The starting design is a 64-residue minibinder with three helices, set against a bacterial DM2 domain-containing protein.

Starting binder: SPLMVLLMVYQIAMMDGAPEAREEAIEMTKEEMAKASPKMQKAYQEAIDDFKENADYYERLMKQ

Target: MATKKKTAGRKKSAKKTAKRPAARKKAAKKATKKSSGKKRAPNPAFMRPLQPSAKLAAVIGNSPMPRTQVISKLWAYIKRNGLQDAKNRRAINADEKLRPLFNNRSQVTMFDLAKIANQNLS

Predicted structure:
């Protein structure tokens, strides 16, 4: 007959565990720490100052410096002395200072130059 | 250090006035990666990924 229904719920009482509001703060503090992997600075070991070998120091100086400075100083030397090959921009021609560093090769690629420089840092 | 290879190539491309120096450096580094052992290829790819995210940072450091 009637689709009548009454409210019968007396279950409106809240839990008594509300005494732990401080735990919320600690959980929020640690929640999002892992999601920011991309904000990481570049490899810190790459920034560490390194000592040039005697052969490399003859070109860029004897001061310890990070690899970014080694790259900068090497290229400044190469450009100042016109050592990039005019026909093949990927090739670097050795002068008297670079020859020992290049293991007596007269020309190396820019890829070889980077490997040689890295091998001459400690 | 594959990253040192990439940054060397990048600085040369910039100094040559390449219009897309960052992309050119990545492409040239991939050529060198293809010649490397499988272990080194992984290291090259990690350097490329690092550079794509941090190129502005590396450029500033190389200038000063």

Helix 1 lays Met4, Met8, Ile12 and their neighbors along a hydrophobic surface formed by the target's Phe46, Ile71, Trp75, Met110 and Phe111. Binder Asp16, Glu31 and Glu32 form salt bridges with target Arg89, Arg90 and Lys115, respectively, while helix 3 reaches target Pro42, Met47 and Thr68.

All structures and outcomes here are computed, not measured, with each mutant ranked by its predicted interface. Substitutions are made in the running best, initially the starting design, and residues belong to the binder unless assigned to the target.

How does M8V/Q11N/M15V compare with the starting design? It ranks far lower. These helix 1 positions originally touch target Ile71, Trp75, Leu113 and Ala114, and every substitution shortens a side chain. Lost reach is a plausible cause, but the mutant cannot be placed reliably, so its contacts are unknown.

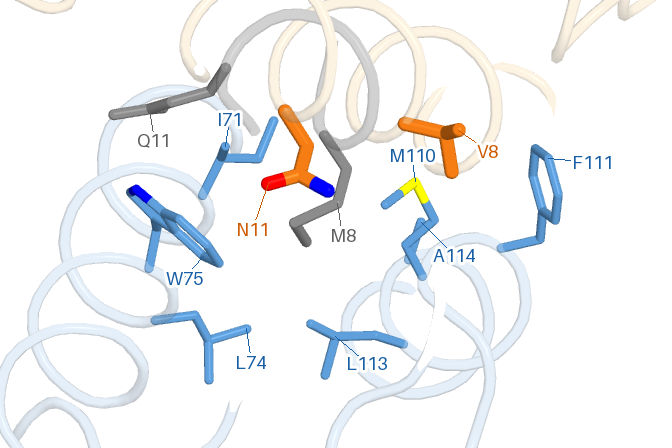
M8V and Q11N are laid onto the earlier pose near target Ile71, Trp75 and Leu113, with old side chains gray, new ones orange and target residues blue. In every panel, a dashed line is a polar contact in that particular model; the discussion ignores those that don't recur across predictions.

What does L3E/I12A/E32D do? It also ranks far lower, with no dependable pose. It puts a charge where Leu3 meets target Phe46, trims Ile12 beside target Trp75 and Met110, and shortens the acid paired with target Lys115. Any of these could contribute.

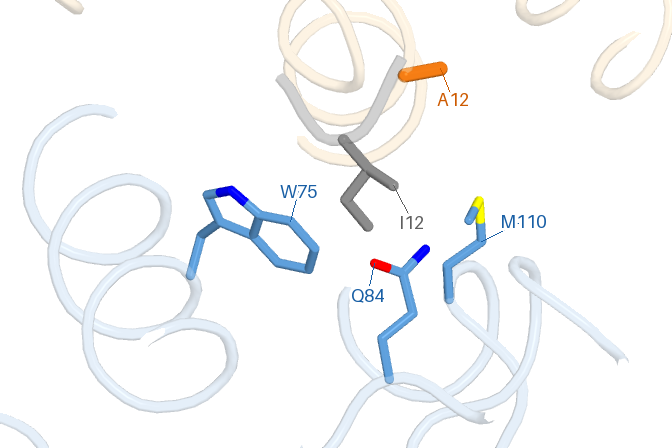
I12A is overlaid on the earlier pose beside target Trp75, Gln84 and Met110.

Where does M8I/V9I/A13M rank? Lower than the running best. The binder shifts, and position 8 exchanges target Ile71, Leu113 and Ala114 for Phe111. Ile9 loses valine's contacts with target Met110 and Phe111, while position 13 stays off the interface. Keeping side chains hydrophobic is apparently not enough to preserve the fit.

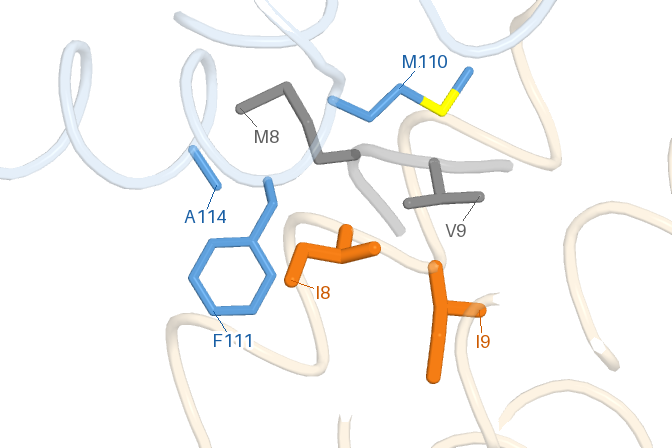
M8I and V9I appear near target Met110, Phe111 and Ala114, with the old binder laid onto the new pose.

How does M8I/M28E/L61N fare? This mutant ranks far lower. Ile8 again lands on target Phe111 in a shifted pose. Glu28 gains a salt bridge to target Arg90 but gives up target Met110 and Phe111, and Asn61 leaves target Met47 and Thr68. The new charge pair seems a poor trade for that packing.

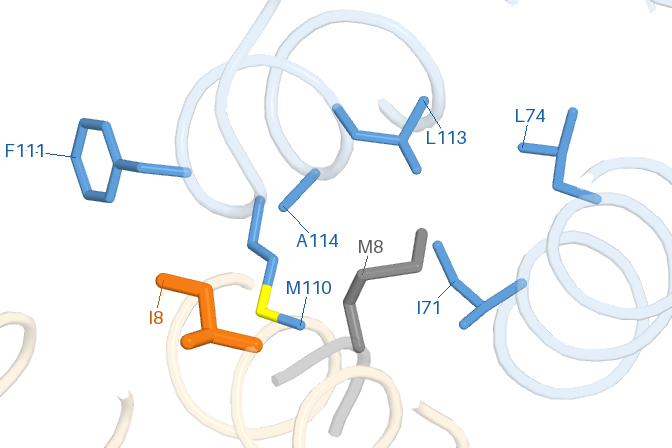
M8I is shown among target Ile71, Phe111, Leu113 and Ala114.

What follows from L3F/M28L/E32W? It ranks lower. Phe3 keeps target Phe46 and adds Arg67, but Leu28 only grazes target Arg90 and Met110. Trp32 stays on target Phe111 without the salt bridge to Lys115, and Glu31 loses its own bridge, suggesting a looser fit for helix 2.

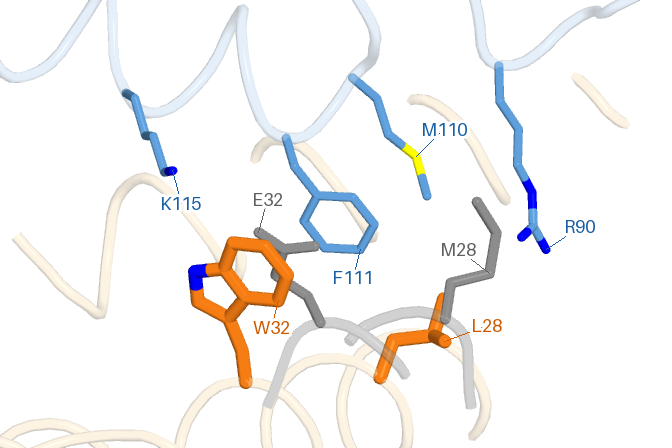
M28L and E32W are drawn with target Arg90, Met110, Phe111 and Lys115.

How does A21P/Y57R/M62L compare? It ranks higher and becomes the running best. Pro21 makes no lasting target contact, and Arg57 rests on target Pro42 as tyrosine does. Leu62 keeps methionine's packing against target Thr68 and Ile71 and its backbone hydrogen bond to target Ser72. These nearly unchanged contacts do not explain the gain.

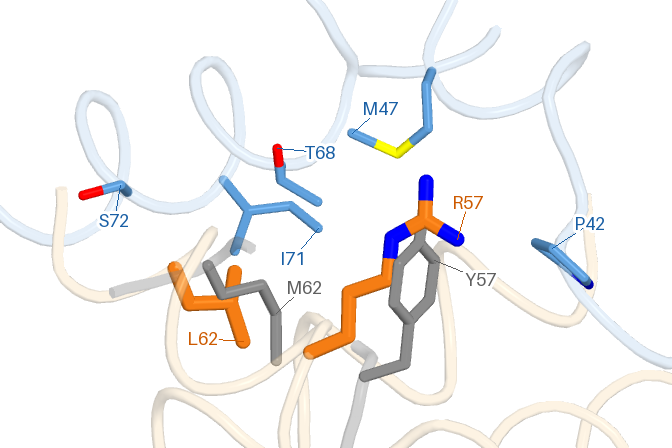
M62L and Y57R appear with target Pro42, Thr68, Ile71 and Ser72.

What happens with V9K/D50Q/L61Y? The mutant ranks far lower, and its placement is uncertain. Lysine brings a charge to where Val9 meets target Met110 and Phe111, and tyrosine adds bulk where Leu61 meets target Met47 and Thr68. Either could disturb packing, whereas Asp50 has only marginal contacts to lose.

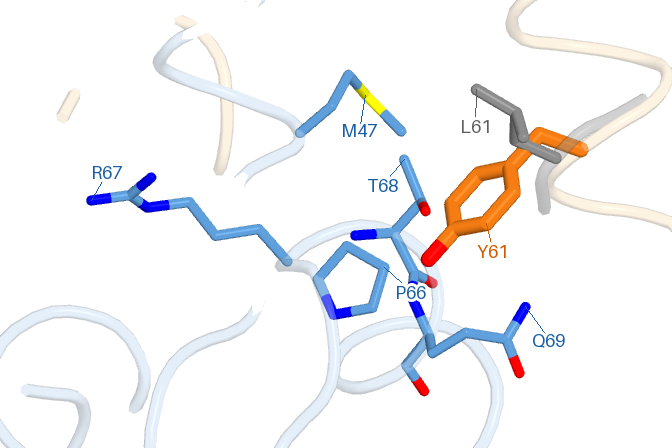
L61Y is overlaid on the earlier pose near target Met47, Thr68 and Gln69.

Where does L3V/E46V/L62M land? It ranks far lower. Val3 still touches target Phe46, and binder position 46 remains off the interface. Met62 lacks leucine's contact with target Ile71, and Met4 loses target Val70 and Asn118. Such modest changes do not readily explain so large a drop.

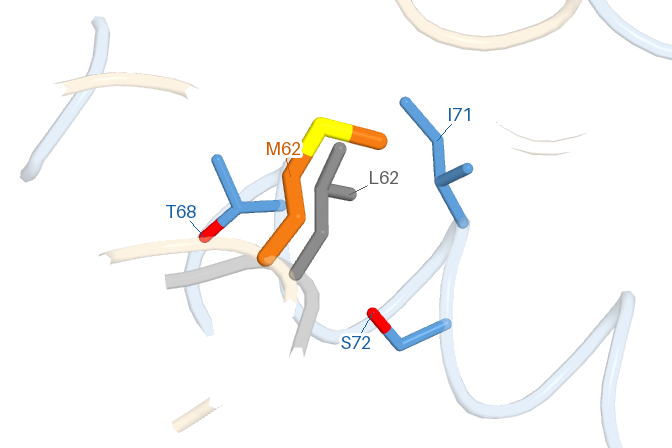
L62M is shown beside target Thr68, Ile71 and Ser72.

What is the effect of S1L/L3H/V9L? The result ranks far lower. Leu1 gains packing against target Ala114, Lys115 and Asn118, while His3 and Leu9 keep their predecessors' partners. However, Met4 loses target Val70 and Asn118, and Met28 loses target Met110. The larger leucines may displace these methionines.

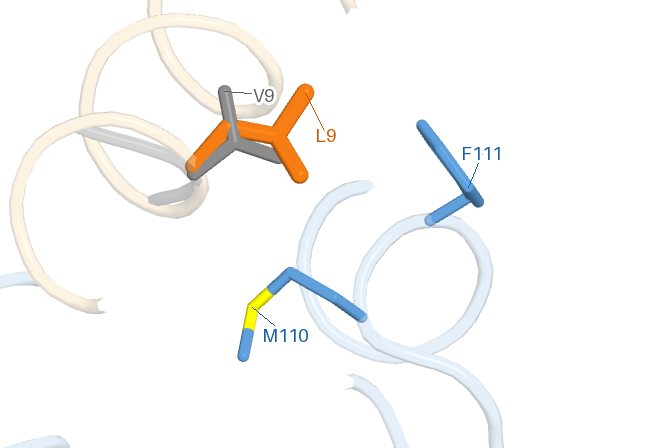
V9L appears beside target Met110 and Phe111, with the old binder laid onto the new pose.

How does D50G/Y58S/Q64N rank? Far lower than the running best. Ser58 loses the tyrosine ring's contact with target Phe46, and Asn64 loses the hydrogen bond to target Gln69. Gly50 may also destabilize helix 3. The binder shifts, drawing Met4 away from target Val70 and Ile71.

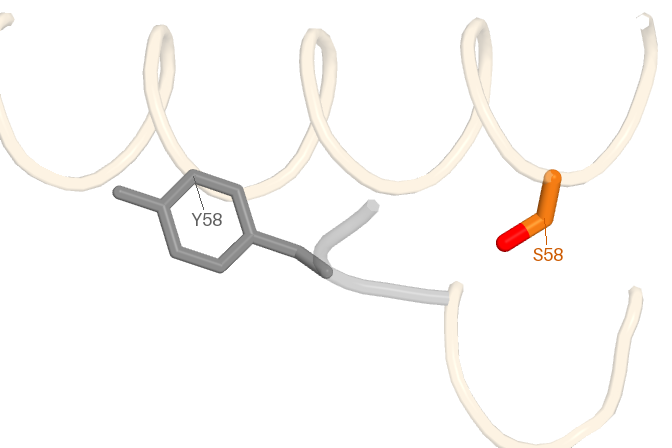
Y58S is shown with the old binder laid onto the new pose and no target residue near enough to draw.

What does V5T/M15K/L62M bring? It ranks far lower. Thr5 keeps target Phe111 but loses Ala114, and Met62 lacks the hydrogen bond to target Ser72. Lys15 still lies against target Trp75, but its positive charge sits near target Lys79, where repulsion may contribute to the drop.

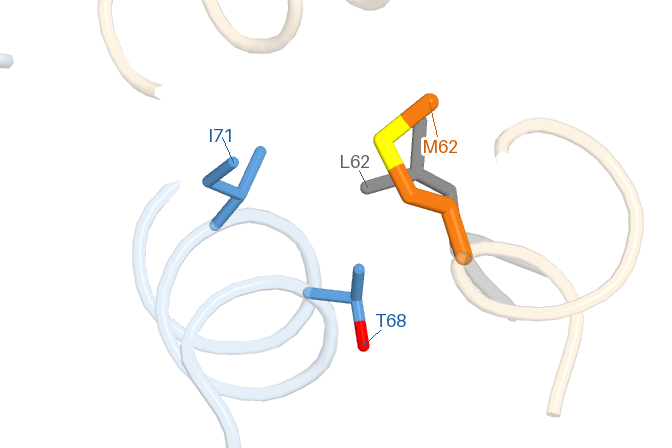
L62M is drawn next to target Thr68 and Ile71.

How does M8T/M15Y/L62M fare? It ranks higher and takes over as the running best. In a shifted pose, Thr8 keeps target Ile71 and Ala114 and hydrogen-bonds to target Asn118. The broad ring of Tyr15 adds target Ile71 and Ser72 to Trp75, while Met62 moves to target Phe46. The gain may come from this new seating, and no single substitution can be credited.

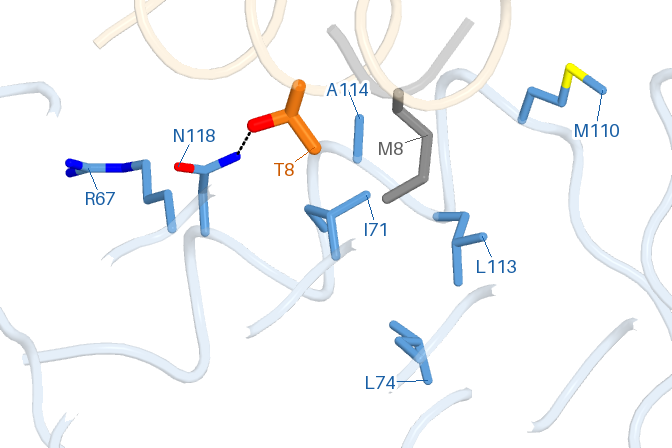
M8T is shown among target Ile71, Leu113, Ala114 and Asn118.

What comes of T8M/Y15I/M62L? This mutant ranks higher and is carried forward. Met8 trades threonine's hydrogen bond for packing across target Phe46, Arg67, Ile71, Ala117 and Asn118. Ile15 retains only target Trp75, and Leu62 stays on target Phe46. Nearby, Gln11 gains a hydrogen bond to target Ser72, and Asp16 a salt bridge to target Lys79.

With positions 8 and 62 restored, only M15I separates this design from the A21P/Y57R/M62L mutant. Isoleucine therefore accounts for the advance over that design, perhaps by letting helix 1 settle differently.

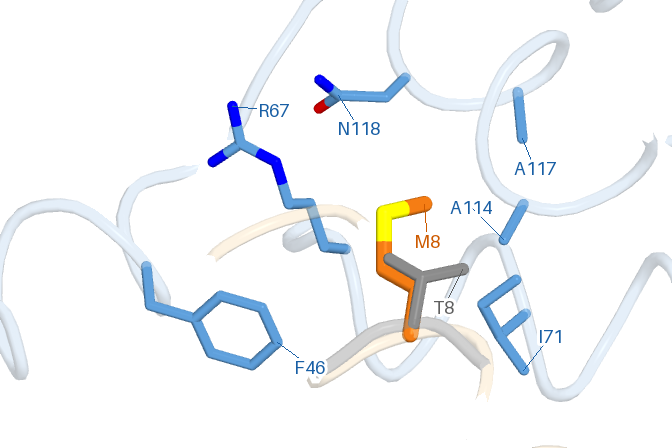
T8M appears among target Phe46, Arg67, Ile71, Ala117 and Asn118.

Where does L7I/E31R/E32S rank? About level, so the running best stays. Ile7 keeps target Phe46, and Ser32 keeps target Phe111. Arg31 turns a salt bridge with target Arg90 into a meeting of like charges, while Ser32 removes an acid from beside target Asp112. The effects may cancel, or both may be small.

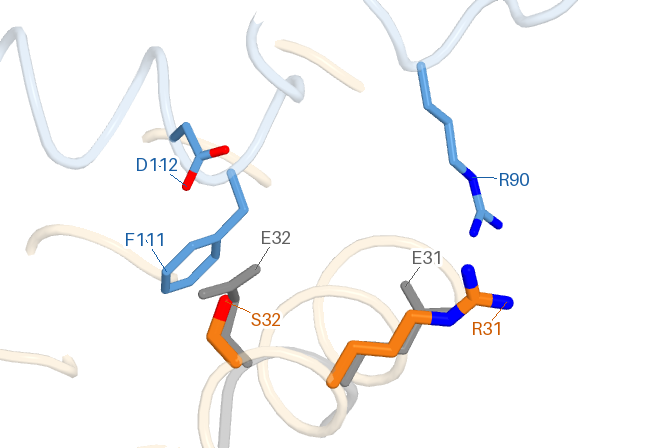
E32S and E31R are drawn with target Arg90, Phe111 and Asp112.

What happens with I15V/A18F/E27D? The ranking hardly moves, and the mutant is not kept. Val15 holds target Trp75, and Phe18 reaches from a loop onto target Arg89 and Met110. The shorter Asp27 loses its salt bridge to target Arg90, and Glu24 its bridge to target Arg89, possibly offsetting the added packing.

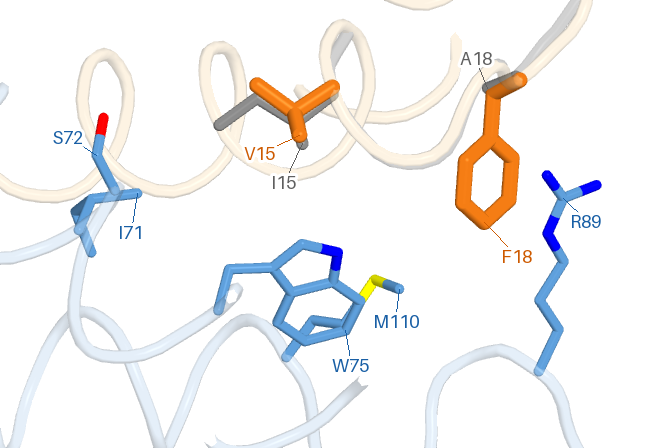
I15V and A18F are shown near target Trp75, Arg89 and Met110.

How does M8W/E24G/Y44F compare? It ranks far lower. Trp8 adds target Val70, Ala114 and Leu121 to methionine's partners, but Gln11 and Asp16 lose hydrogen bonds, perhaps because the bulky ring nudges helix 1. Gly24 gives up salt bridges to target Arg89 and Arg90 and may loosen helix 2. Phe44 keeps tyrosine's contact with target Phe111.

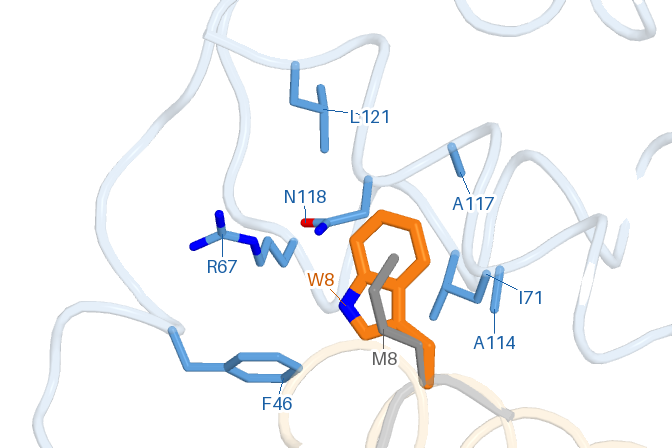
M8W appears among target Phe46, Arg67, Ile71, Asn118 and Leu121.

What does D16S/R57Q/Y58T do? It ranks about the same, leaving the running best in place. Ser16 loses salt bridges to target Lys79 and Arg89 but hydrogen-bonds to the latter, which may compensate. Position 57 remains marginal, and Thr58 loses target Ala41, a contact that seems dispensable in this pose.

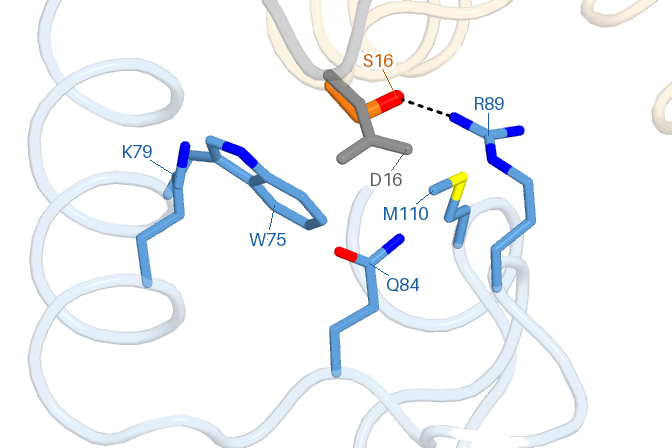
D16S is drawn with target Trp75, Lys79, Gln84 and Arg89.

How does M4G/M8F/R57I turn out? It ranks lower. Gly4 abandons target Ala45, Phe46 and Arg67. Phe8 gains target Ala114 and Leu121 but also leaves Phe46, while Ile57 only brushes target Pro42. Thinner packing around target Phe46 and glycine's flexibility are both plausible causes.

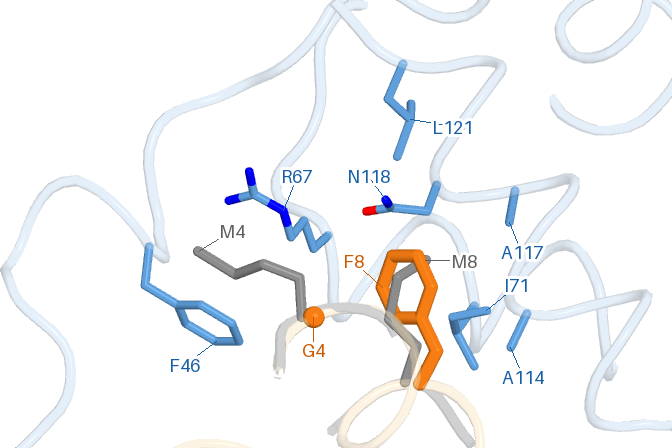
M8F and M4G appear near target Phe46, Arg67, Ile71 and Leu121.

Where does S1N/M4A/R57F land? It roughly ties with the running best and is not adopted. Ala4 loses target Ala45 but, unlike glycine, keeps target Phe46 and Arg67 and favors a helix. Phe57 settles against target Pro42, and Asn1 skims target Asn118. In this combination, a small side chain appears sufficient at position 4.

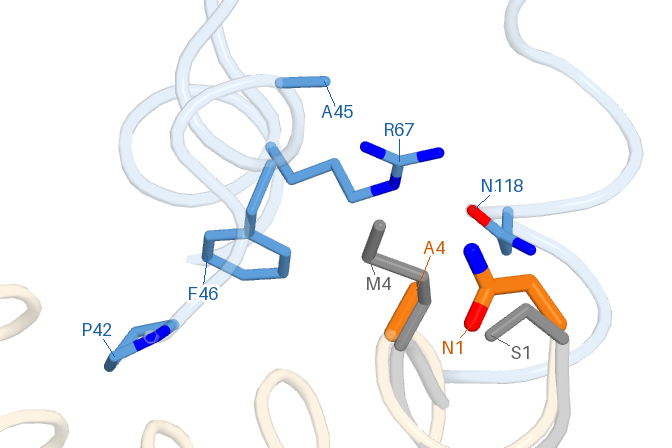
M4A and S1N are shown with target Ala45, Phe46, Arg67 and Asn118.

The overall best is the design produced by T8M/Y15I/M62L. It differs from the start by M15I/A21P/Y57R/M62L, ranks far higher, and has a confidently predicted interface.

Best binder: SPLMVLLMVYQIAMIDGAPEPREEAIEMTKEEMAKASPKMQKAYQEAIDDFKENADRYERLLKQ

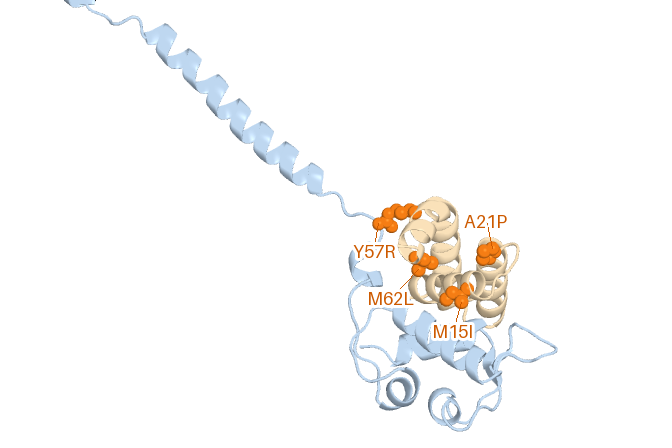
The whole final complex shows the target in pale blue and the binder in pale orange, with side chains that differ from the start as orange spheres.

Against this target, the predictions favor a hydrophobic face on helix 1. Flexible methionine at position 8 spans target Phe46, Ile71 and Ala117, valines at 5 and 9 meet target Phe111, and isoleucines at 12 and 15 cover target Trp75. Ile15 has the most direct support, since other substitutions are judged in groups. Met4, Leu7, Leu61 and Leu62 surround target Phe46, and Met28 covers target Met110. Alanine at 4 and valine at 15 appear tolerable in the final pose.

Around this core, the favored design hydrogen-bonds through Gln11 and points acids at 16, 24, 27 and 31 toward the target's Lys79, Arg89 and Arg90, although several of these salt bridges seem replaceable. The predictions discourage combinations with isoleucine or an aromatic ring at 8, lysine at 9 or 15, glycine within the helices, or polar replacements at 28 and 61. They favor side chains that fit together across the whole surface over extra bulk at any one position.